The target is virginiamycin B lyase from Verrucomicrobiota, possibly just one domain of it.

Target sequence: MPFSIANGPDGNIWFTQRFTQQIGKITPTGQFTFYPIPSTAEQIAPGFGNNLLFTEFGSNRVAKITTDGVVTESPEIPNSGPTGIVTGPSRQVWFLGYASNRVYRIAFSH

Starting nanobody, numbered sequentially rather than by an antibody scheme: EVQLVESGGGLVQAGGSLRLSCVASGISPISGFMAWYRQPPGNERDWVATILFEKLRYADSVKGRFTVSRDNAKNTLYLQMNSLEPEDTATYYCWDVAGNIWGQGTLVTVSS

Modelled complex:
Amino acid sequence: MPFSIANGPDGNIWFTQRFTQQIGKITPTGQFTFYPIPSTAEQIAPGFGNNLLFTEFGSNRVAKITTDGVVTESPEIPNSGPTGIVTGPSRQVWFLGYASNRVYRIAFSH
Amino acid sequence: EVQLVESGGGLVQAGGSLRLSCVASGISPISGFMAWYRQPPGNERDWVATILFEKLRYADSVKGRFTVSRDNAKNTLYLQMNSLEPEDTATYYCWDVAGNIWGQGTLVTVSS
């Protein structure tokens, strides 16, 4: 069963679930919290500040989620099919467009 | 579709032991992110234990008495329960967290 995890800046483990429209987190003591998201997340990674980044393969978007669960999506990036996502220098966000065979660089505001 | 089936529940005297099994169906269906929960009669489900790859976490109420293990060759998750107490009486569920799949549960009754 494929899934993605990341260390959150809040000390929790954040994770994706297959075929669901939610992002989960689990505390060091084992307590789960789930946040709804607009589309199923493919991969999740630490973001800048108090957020995480995730990719929406099916909707051709990337997004961020604050540690309190507030979601902000990019505009659609046509035919991208995003999978991998990471932060880079100069507050840049890099992601892999599987459907396009391209690497993208974008800037998310705080 | 993946299904999880728990077994090994039953009636046991206080101080006794039981080992629960959670068997996953299908080709290589076990995930690296599994959990045990329990639902005491008339109550909500309570977290018991989590295994994330090789990392184990336990609820304070069971720490030192319960042990989670996994046999990937058999697609099976185990919960070894020792020093059972009447408050451990519950229906025990396994949960594949990555797939969001719950088993149907196995009843454990601990008599005093």
């Amino acid at each position: 069963m494929p899934f993605s995890i990341a260390n959150g800046p809040d000390g929790n483990i954040w994770f994706t679930q297959r075929f669901t429209q939610q992002i989960g987190k689990i505390t060091p003591t084992g307590q789960f919290t789930f946040y709804p998201i607009p589309s199923t997340a493919e991969q999740i990674a630490p973001g800048f500040g108090n957020n995480l980044l995730f990719t929406e393969f099916g909707s051709n978007r990337v997004a961020k989620i604050t540690t309190d669960g507030v979601v902000t999506e990019s505009p659609e990036i046509p035919n991208s099919g995003p999978t991998g996502i990471v932060t880079g220098p100069s507050r840049q966000v890099w992601f892999l467009g599987y459907a396009s065979n391209r690497v993208y660089r974008i800037a998310f505001s705080h | 579709e993946v299904q999880l089936v728990e077994s090994g529940g039953g009636l046991v005297q206080a101080g006794g032991s039981l080992r629960l099994s959670c068997v996953a169906s299908g080709i290589s269906p076990i995930s690296g992110f599994m959990a045990w929960y329990r639902q005491p009669p008339g109550n909500e489900r309570d977290w018991v234990a989590t295994i994330l790859f090789e990392k184990l976490r336990y609820a304070d109420s069971v720490k030192g008495r319960f042990t989670v293990s996994r046999d990937n060759a058999k697609n099976t998750l185990y919960l070894q329960m020792n020093s059972l107490e009447p408050e451990d009486t519950a229906t025990y569920y396994c949960w594949d967290v990555a797939g969001n799949i719950w088993g149907q549960g196995t009843l454990v009754t601990v008599s005093s």

All structures here are computed models, and the effects on binding are predictions that no experiment has tested.

## Variant 1: T50S

Replacing threonine with serine in the binder's CDR2 loop, T50S, is predicted to be deleterious. T50 only grazes target I26 and F32, yet without its methyl group the binder has no reliably modeled pose. Such faint contacts do not explain the loss. The starting sequence remains the working design.

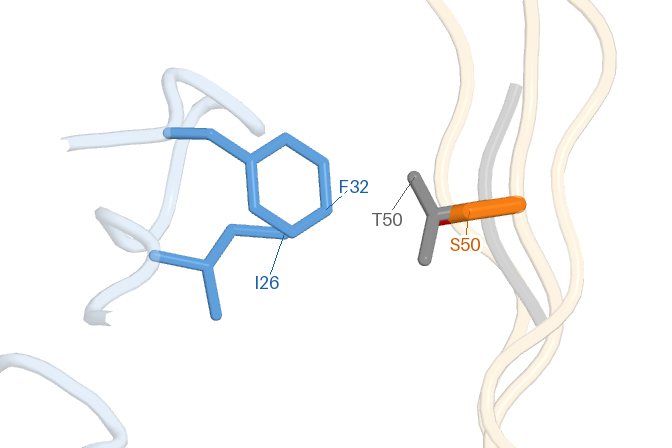
T50S is overlaid on the earlier pose near target I26 and F32, with the old side chain in gray, the new one in orange and target residues in blue. The close-ups each come from a single predicted structure, whose polar contacts are dashed; a bond that most other predictions lack is treated as absent in the text.

## Variant 2: L52Y

L52Y, also in CDR2, is predicted to be deleterious. L52 rests against target F3, whereas the tyrosine variant cannot be placed with confidence. A longer, rigid ring with a polar tip may fit this nonpolar spot less well than leucine, which stays.

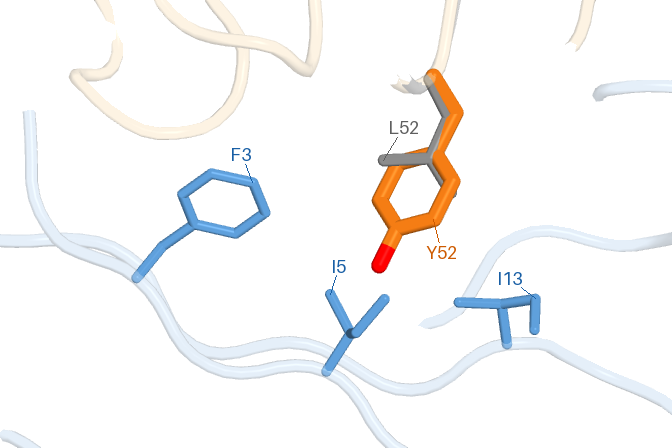
L52Y is superimposed on the earlier pose beside target F3, I5 and I13.

## Variant 3: A98L

In CDR3, the replacement A98L is predicted to be beneficial. A98 touches target F3 and makes a backbone-to-backbone hydrogen bond with target R18. Leucine keeps both and also reaches target F15, probably burying more of this aromatic patch.

Elsewhere, binder R57 gains contact with target T29 and G30, while binder F33, Y37 and W47 lose contact with target F3, F32 and T29, respectively. A98L joins the working design.

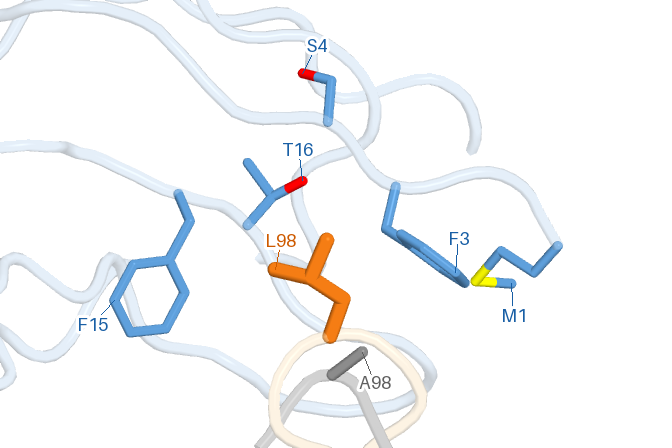
A98L is shown with target M1, F3, S4, F15 and T16.

## Variant 4: V97F

The prediction for V97F, one position earlier in CDR3, is strongly deleterious. V97 sits against target F15 and F32, and its backbone hydrogen-bonds to target Q17. No dependable pose emerges with phenylalanine, suggesting that a space suited to compact valine cannot take a whole ring. V97 is retained.

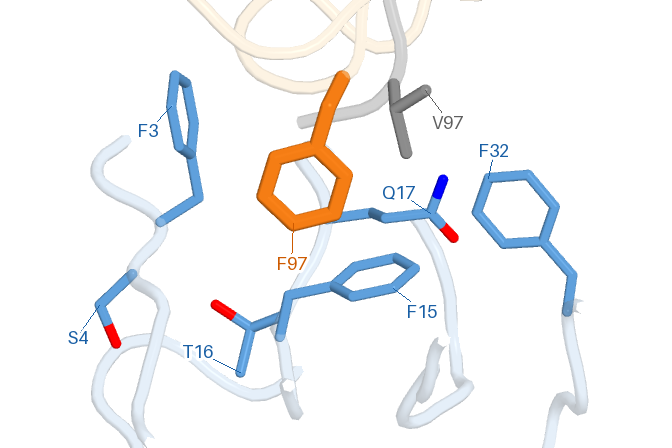
V97F is laid over the earlier pose among target F3, F15, Q17 and F32.

## Variant 5: T50N

T50N is predicted to be strongly deleterious. In the working design, T50 now leans on target I26, but asparagine leaves the binder's placement uncertain. Its polar amide is plausibly a poorer partner for isoleucine than threonine's methyl group, which serine also lacks. The replacement is dropped.

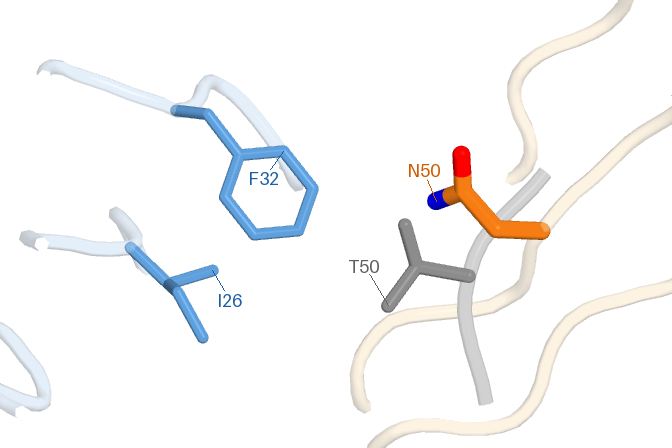
T50N appears next to target I26 and F32.

## Variant 6: L98S

A strongly deleterious effect is predicted for L98S in CDR3. L98 covers target F3 and F15, and the serine variant has no convincing pose. Serine could in principle still make the backbone hydrogen bond to target R18, so the missing nonpolar bulk is the likelier cause. Leucine stays.

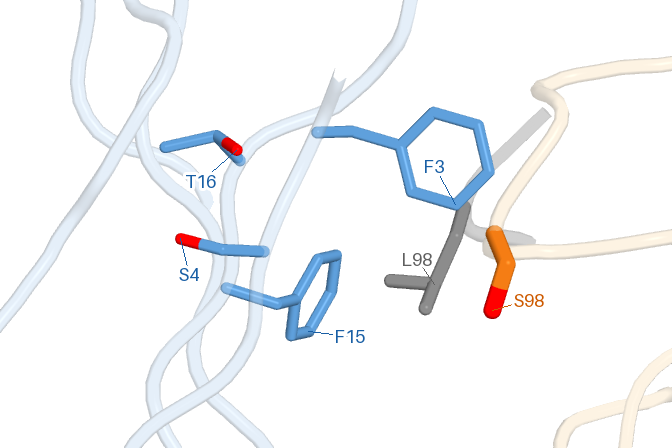
L98S is overlaid on the earlier pose with target F3, S4, F15 and T16.

## Variant 7: V97N

V97N is predicted to be strongly deleterious as well. Asparagine is close to valine in size, but it would press a polar amide against target F15 and F32, and the modeled complex becomes unreliable. Together with V97F, this suggests that the position needs to be both compact and hydrophobic. The working design keeps V97.

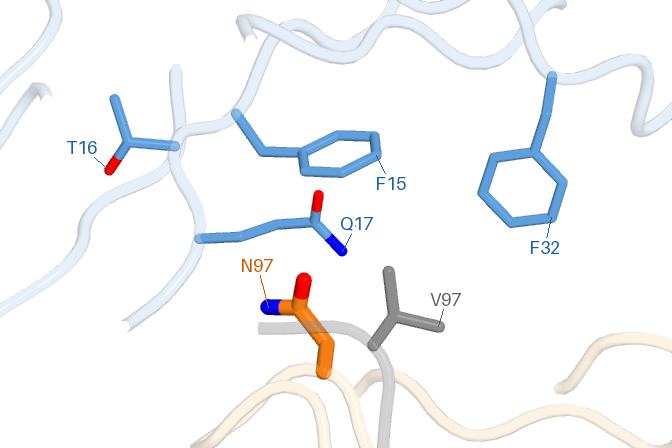
V97N is superimposed on the earlier pose near target F15, T16, Q17 and F32.

## Variant 8: L98F

With L98F, the predicted effect is strongly deleterious. Phenylalanine might seem a natural partner for target F3 and F15, which leucine contacts, but the variant finds no trustworthy pose. Leucine outperforms alanine, serine and phenylalanine here, so size and shape probably matter alongside hydrophobicity. L98 remains.

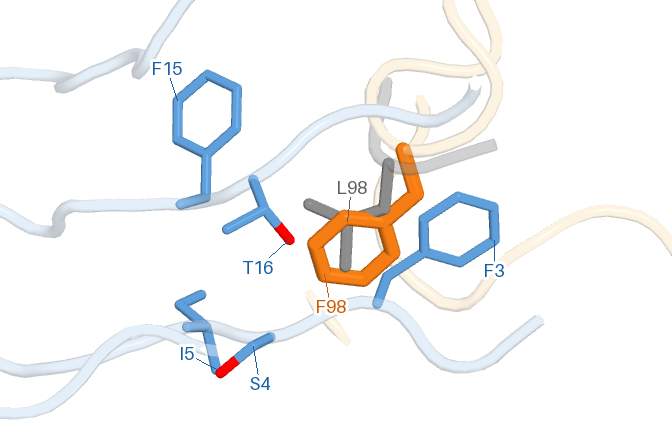
L98F is drawn with target F3, S4, I5, F15 and T16.

## Variant 9: L52N

Back in CDR2, L52N is predicted to be strongly deleterious. In the current model L52 lies against target I13, and with asparagine the binding arrangement is uncertain. The amide resembles leucine in outline, which points to lost hydrophobic contact as the problem. Leucine is kept, having now fared better than both tyrosine and asparagine.

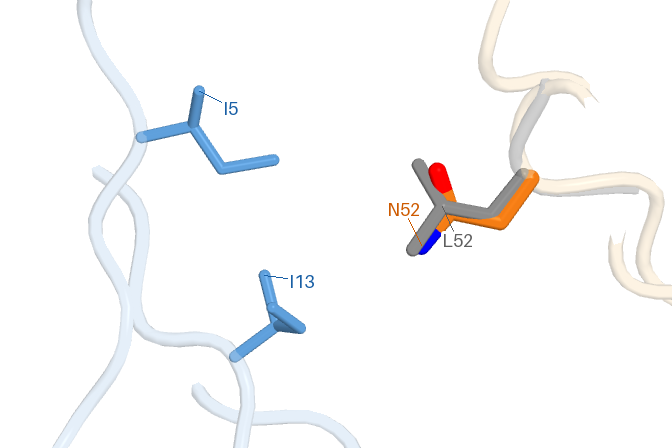
L52N is laid over the earlier pose beside target I5 and I13.

## Variant 10: F33E

The CDR1 replacement F33E is predicted to be strongly deleterious. Binder F33 nestles among target F15, I26 and F32, while the glutamate variant cannot be positioned reliably. Burying a carboxylate among these side chains would likely strip away its water without offering a polar partner in return. F33E is discarded.

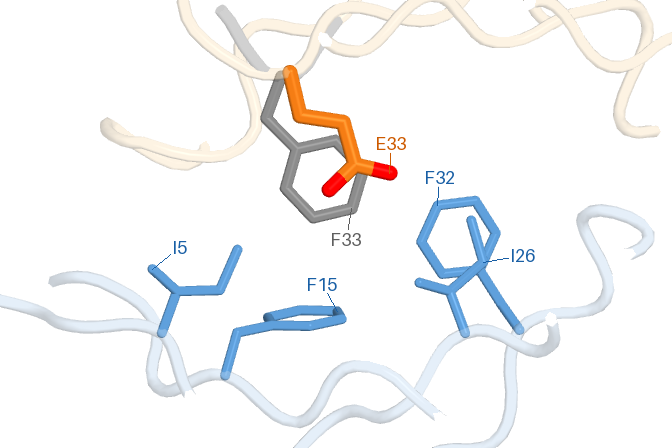
F33E is overlaid on the earlier pose among target I5, F15, I26 and F32.

## Variant 11: R57W

R57W in CDR2 is predicted to be strongly beneficial. R57 lies along target P28, T29 and G30 and hydrogen-bonds to the P28 backbone. Tryptophan preserves all of this and adds contact with target I26. The indole seems well suited, since its NH can donate a hydrogen bond while its broad face covers nonpolar surface.

Binder L98 also picks up target S4, and binder N100 now rests against target R18. The working design carries A98L and R57W.

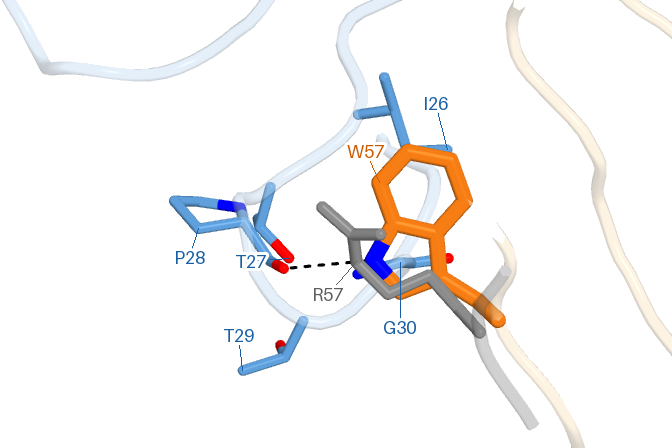
R57W is shown along target I26, T27, P28, T29 and G30.

## Variant 12: G99Y

A beneficial effect is predicted for G99Y in CDR3. Glycine scarcely reaches target M1 and R18, whereas tyrosine settles against target F3 and R18, plausibly covering surface that was left open.

Binder T50 gains contact with target F32, and binder N100 with target Q17. In exchange, L98 loses target S4 and I5, and N100 loses a hydrogen bond to the target R18 backbone. G99Y is carried forward.

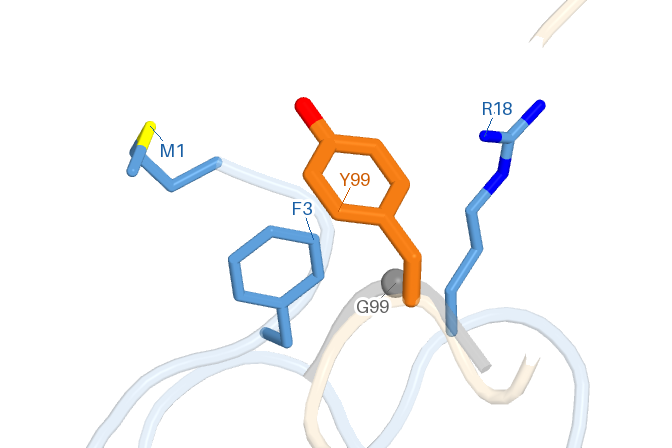
G99Y appears with target M1, F3 and R18.

## Variant 13: N100S

N100S, at the next CDR3 position, is predicted to be deleterious. N100 rests on target Q17, but the shorter serine only brushes target Q17 and T20. Binder L98 gains target I5 while F33 loses it, and binder Y99 and I101 both gain target F19. The lost reach toward Q17 may outweigh these additions, although the mixed changes leave the cause unclear. N100 stays.

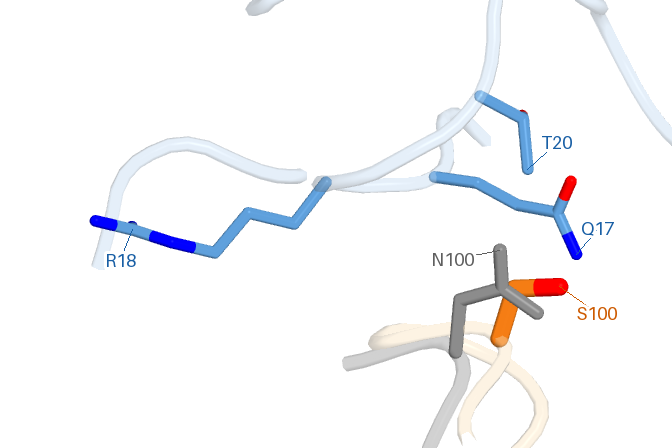
N100S is drawn beside target Q17, R18 and T20.

## Variant 14: Y99V

Y99V is predicted to be roughly neutral. Like tyrosine, valine contacts target F3 and R18, and it adds a hydrogen bond from its backbone to R18, while binder F33 loses target I5. An aromatic ring therefore seems unnecessary at position 99 if the side chain reaches the same partners. With no clear gain, the working design keeps Y99.

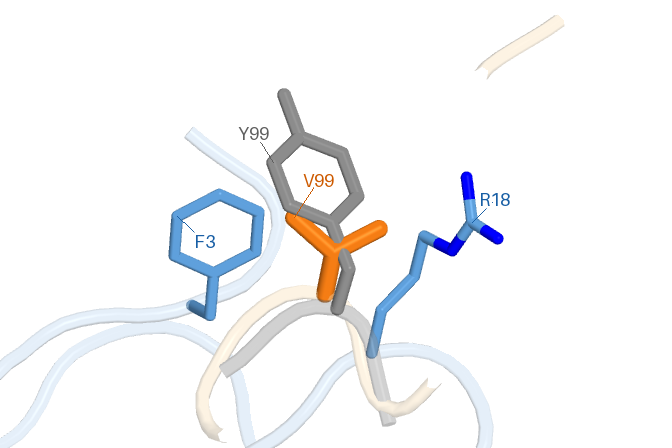
Y99V is shown next to target F3 and R18.

## Variant 15: F33D

For F33D, the prediction is strongly deleterious. Binder F33 now touches target I5, F15, I26 and F32, and aspartate yields no credible pose. Both acidic residues fare badly here, supporting the idea that this hydrophobic cluster does not tolerate a buried negative charge. The working design is unchanged.

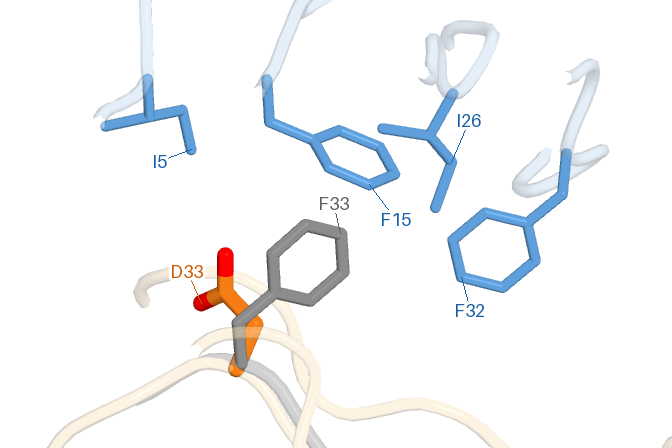
F33D is superimposed on the earlier pose with target I5, F15, I26 and F32.

## Variant 16: T50N

T50N, this time in a design containing R57W and G99Y, is predicted to be deleterious. Asparagine keeps threonine's contact with target F32 and adds a hydrogen bond to the target G30 backbone, while binder F33 loses target I5. The new bond may not repay the cost of removing water from the amide. The penalty is milder than before, perhaps because the rest of the interface now holds the pose, but T50 is retained.

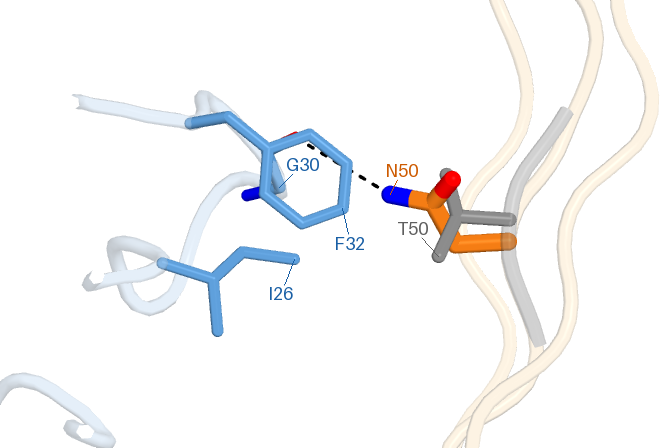
T50N appears with target I26, G30 and F32.

## Variant 17: F33L

In CDR1, F33L is predicted to be beneficial. Leucine gives up phenylalanine's contact with target I5 but keeps target F15, I26 and F32. Meanwhile, binder A35 gains contact with target F32, and framework residue W47 with target G30 and Q31. A smaller side chain that is still hydrophobic may let its neighbors settle closer to the target. F33L enters the working design.

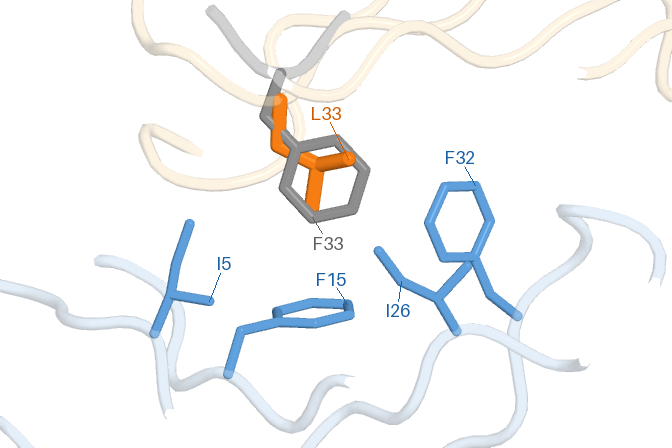
F33L is shown among target I5, F15, I26 and F32.

## The final design

The best design overall combines F33L, R57W, A98L and G99Y. It is predicted to bind far better than the starting nanobody, and its interface is modeled with confidence.

Final sequence: EVQLVESGGGLVQAGGSLRLSCVASGISPISGLMAWYRQPPGNERDWVATILFEKLWYADSVKGRFTVSRDNAKNTLYLQMNSLEPEDTATYYCWDVLYNIWGQGTLVTVSS

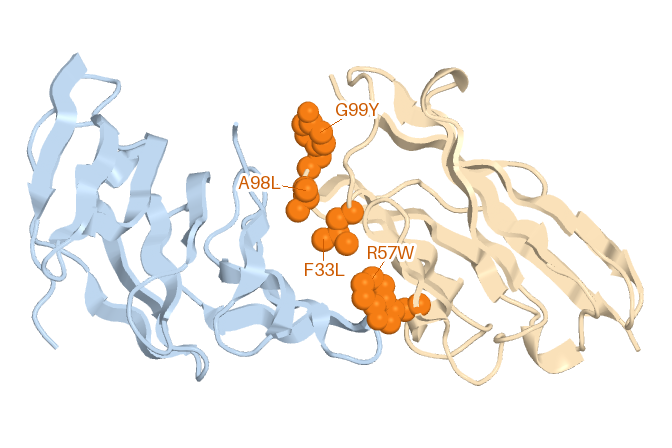
The whole final complex has the target in pale blue and the binder in pale orange, with side chains that differ from the start as orange spheres.

## What this target wants from a binder

The predictions favor well-fitted aliphatic side chains against the hydrophobic surface formed by target F3, I5, I13, F15, I26 and F32. On the binder, that means leucine at 33, 52 and 98, valine at 97, and threonine rather than serine or asparagine at 50. Backbone hydrogen bonds from binder V97 and L98 to target Q17 and R18 accompany this packing. Binder A35, W47 and W95 also contribute contacts, the last with target F32 and F34, though no variant tests them.

Beside the target's loops, the models reward added coverage. Tryptophan at binder position 57 reaches target I26 while keeping the hydrogen bond to the P28 backbone. Tyrosine and valine serve about equally at 99, against target F3 and R18, and asparagine is favored over serine at 100, beside target Q17.

The choices to avoid, according to these predictions, are acidic residues at binder position 33, small polar ones at 52, 97 and 98, and aromatic rings at those same three positions. Although the target surface is rich in phenylalanine, the central binder positions that were varied do best with leucine or valine.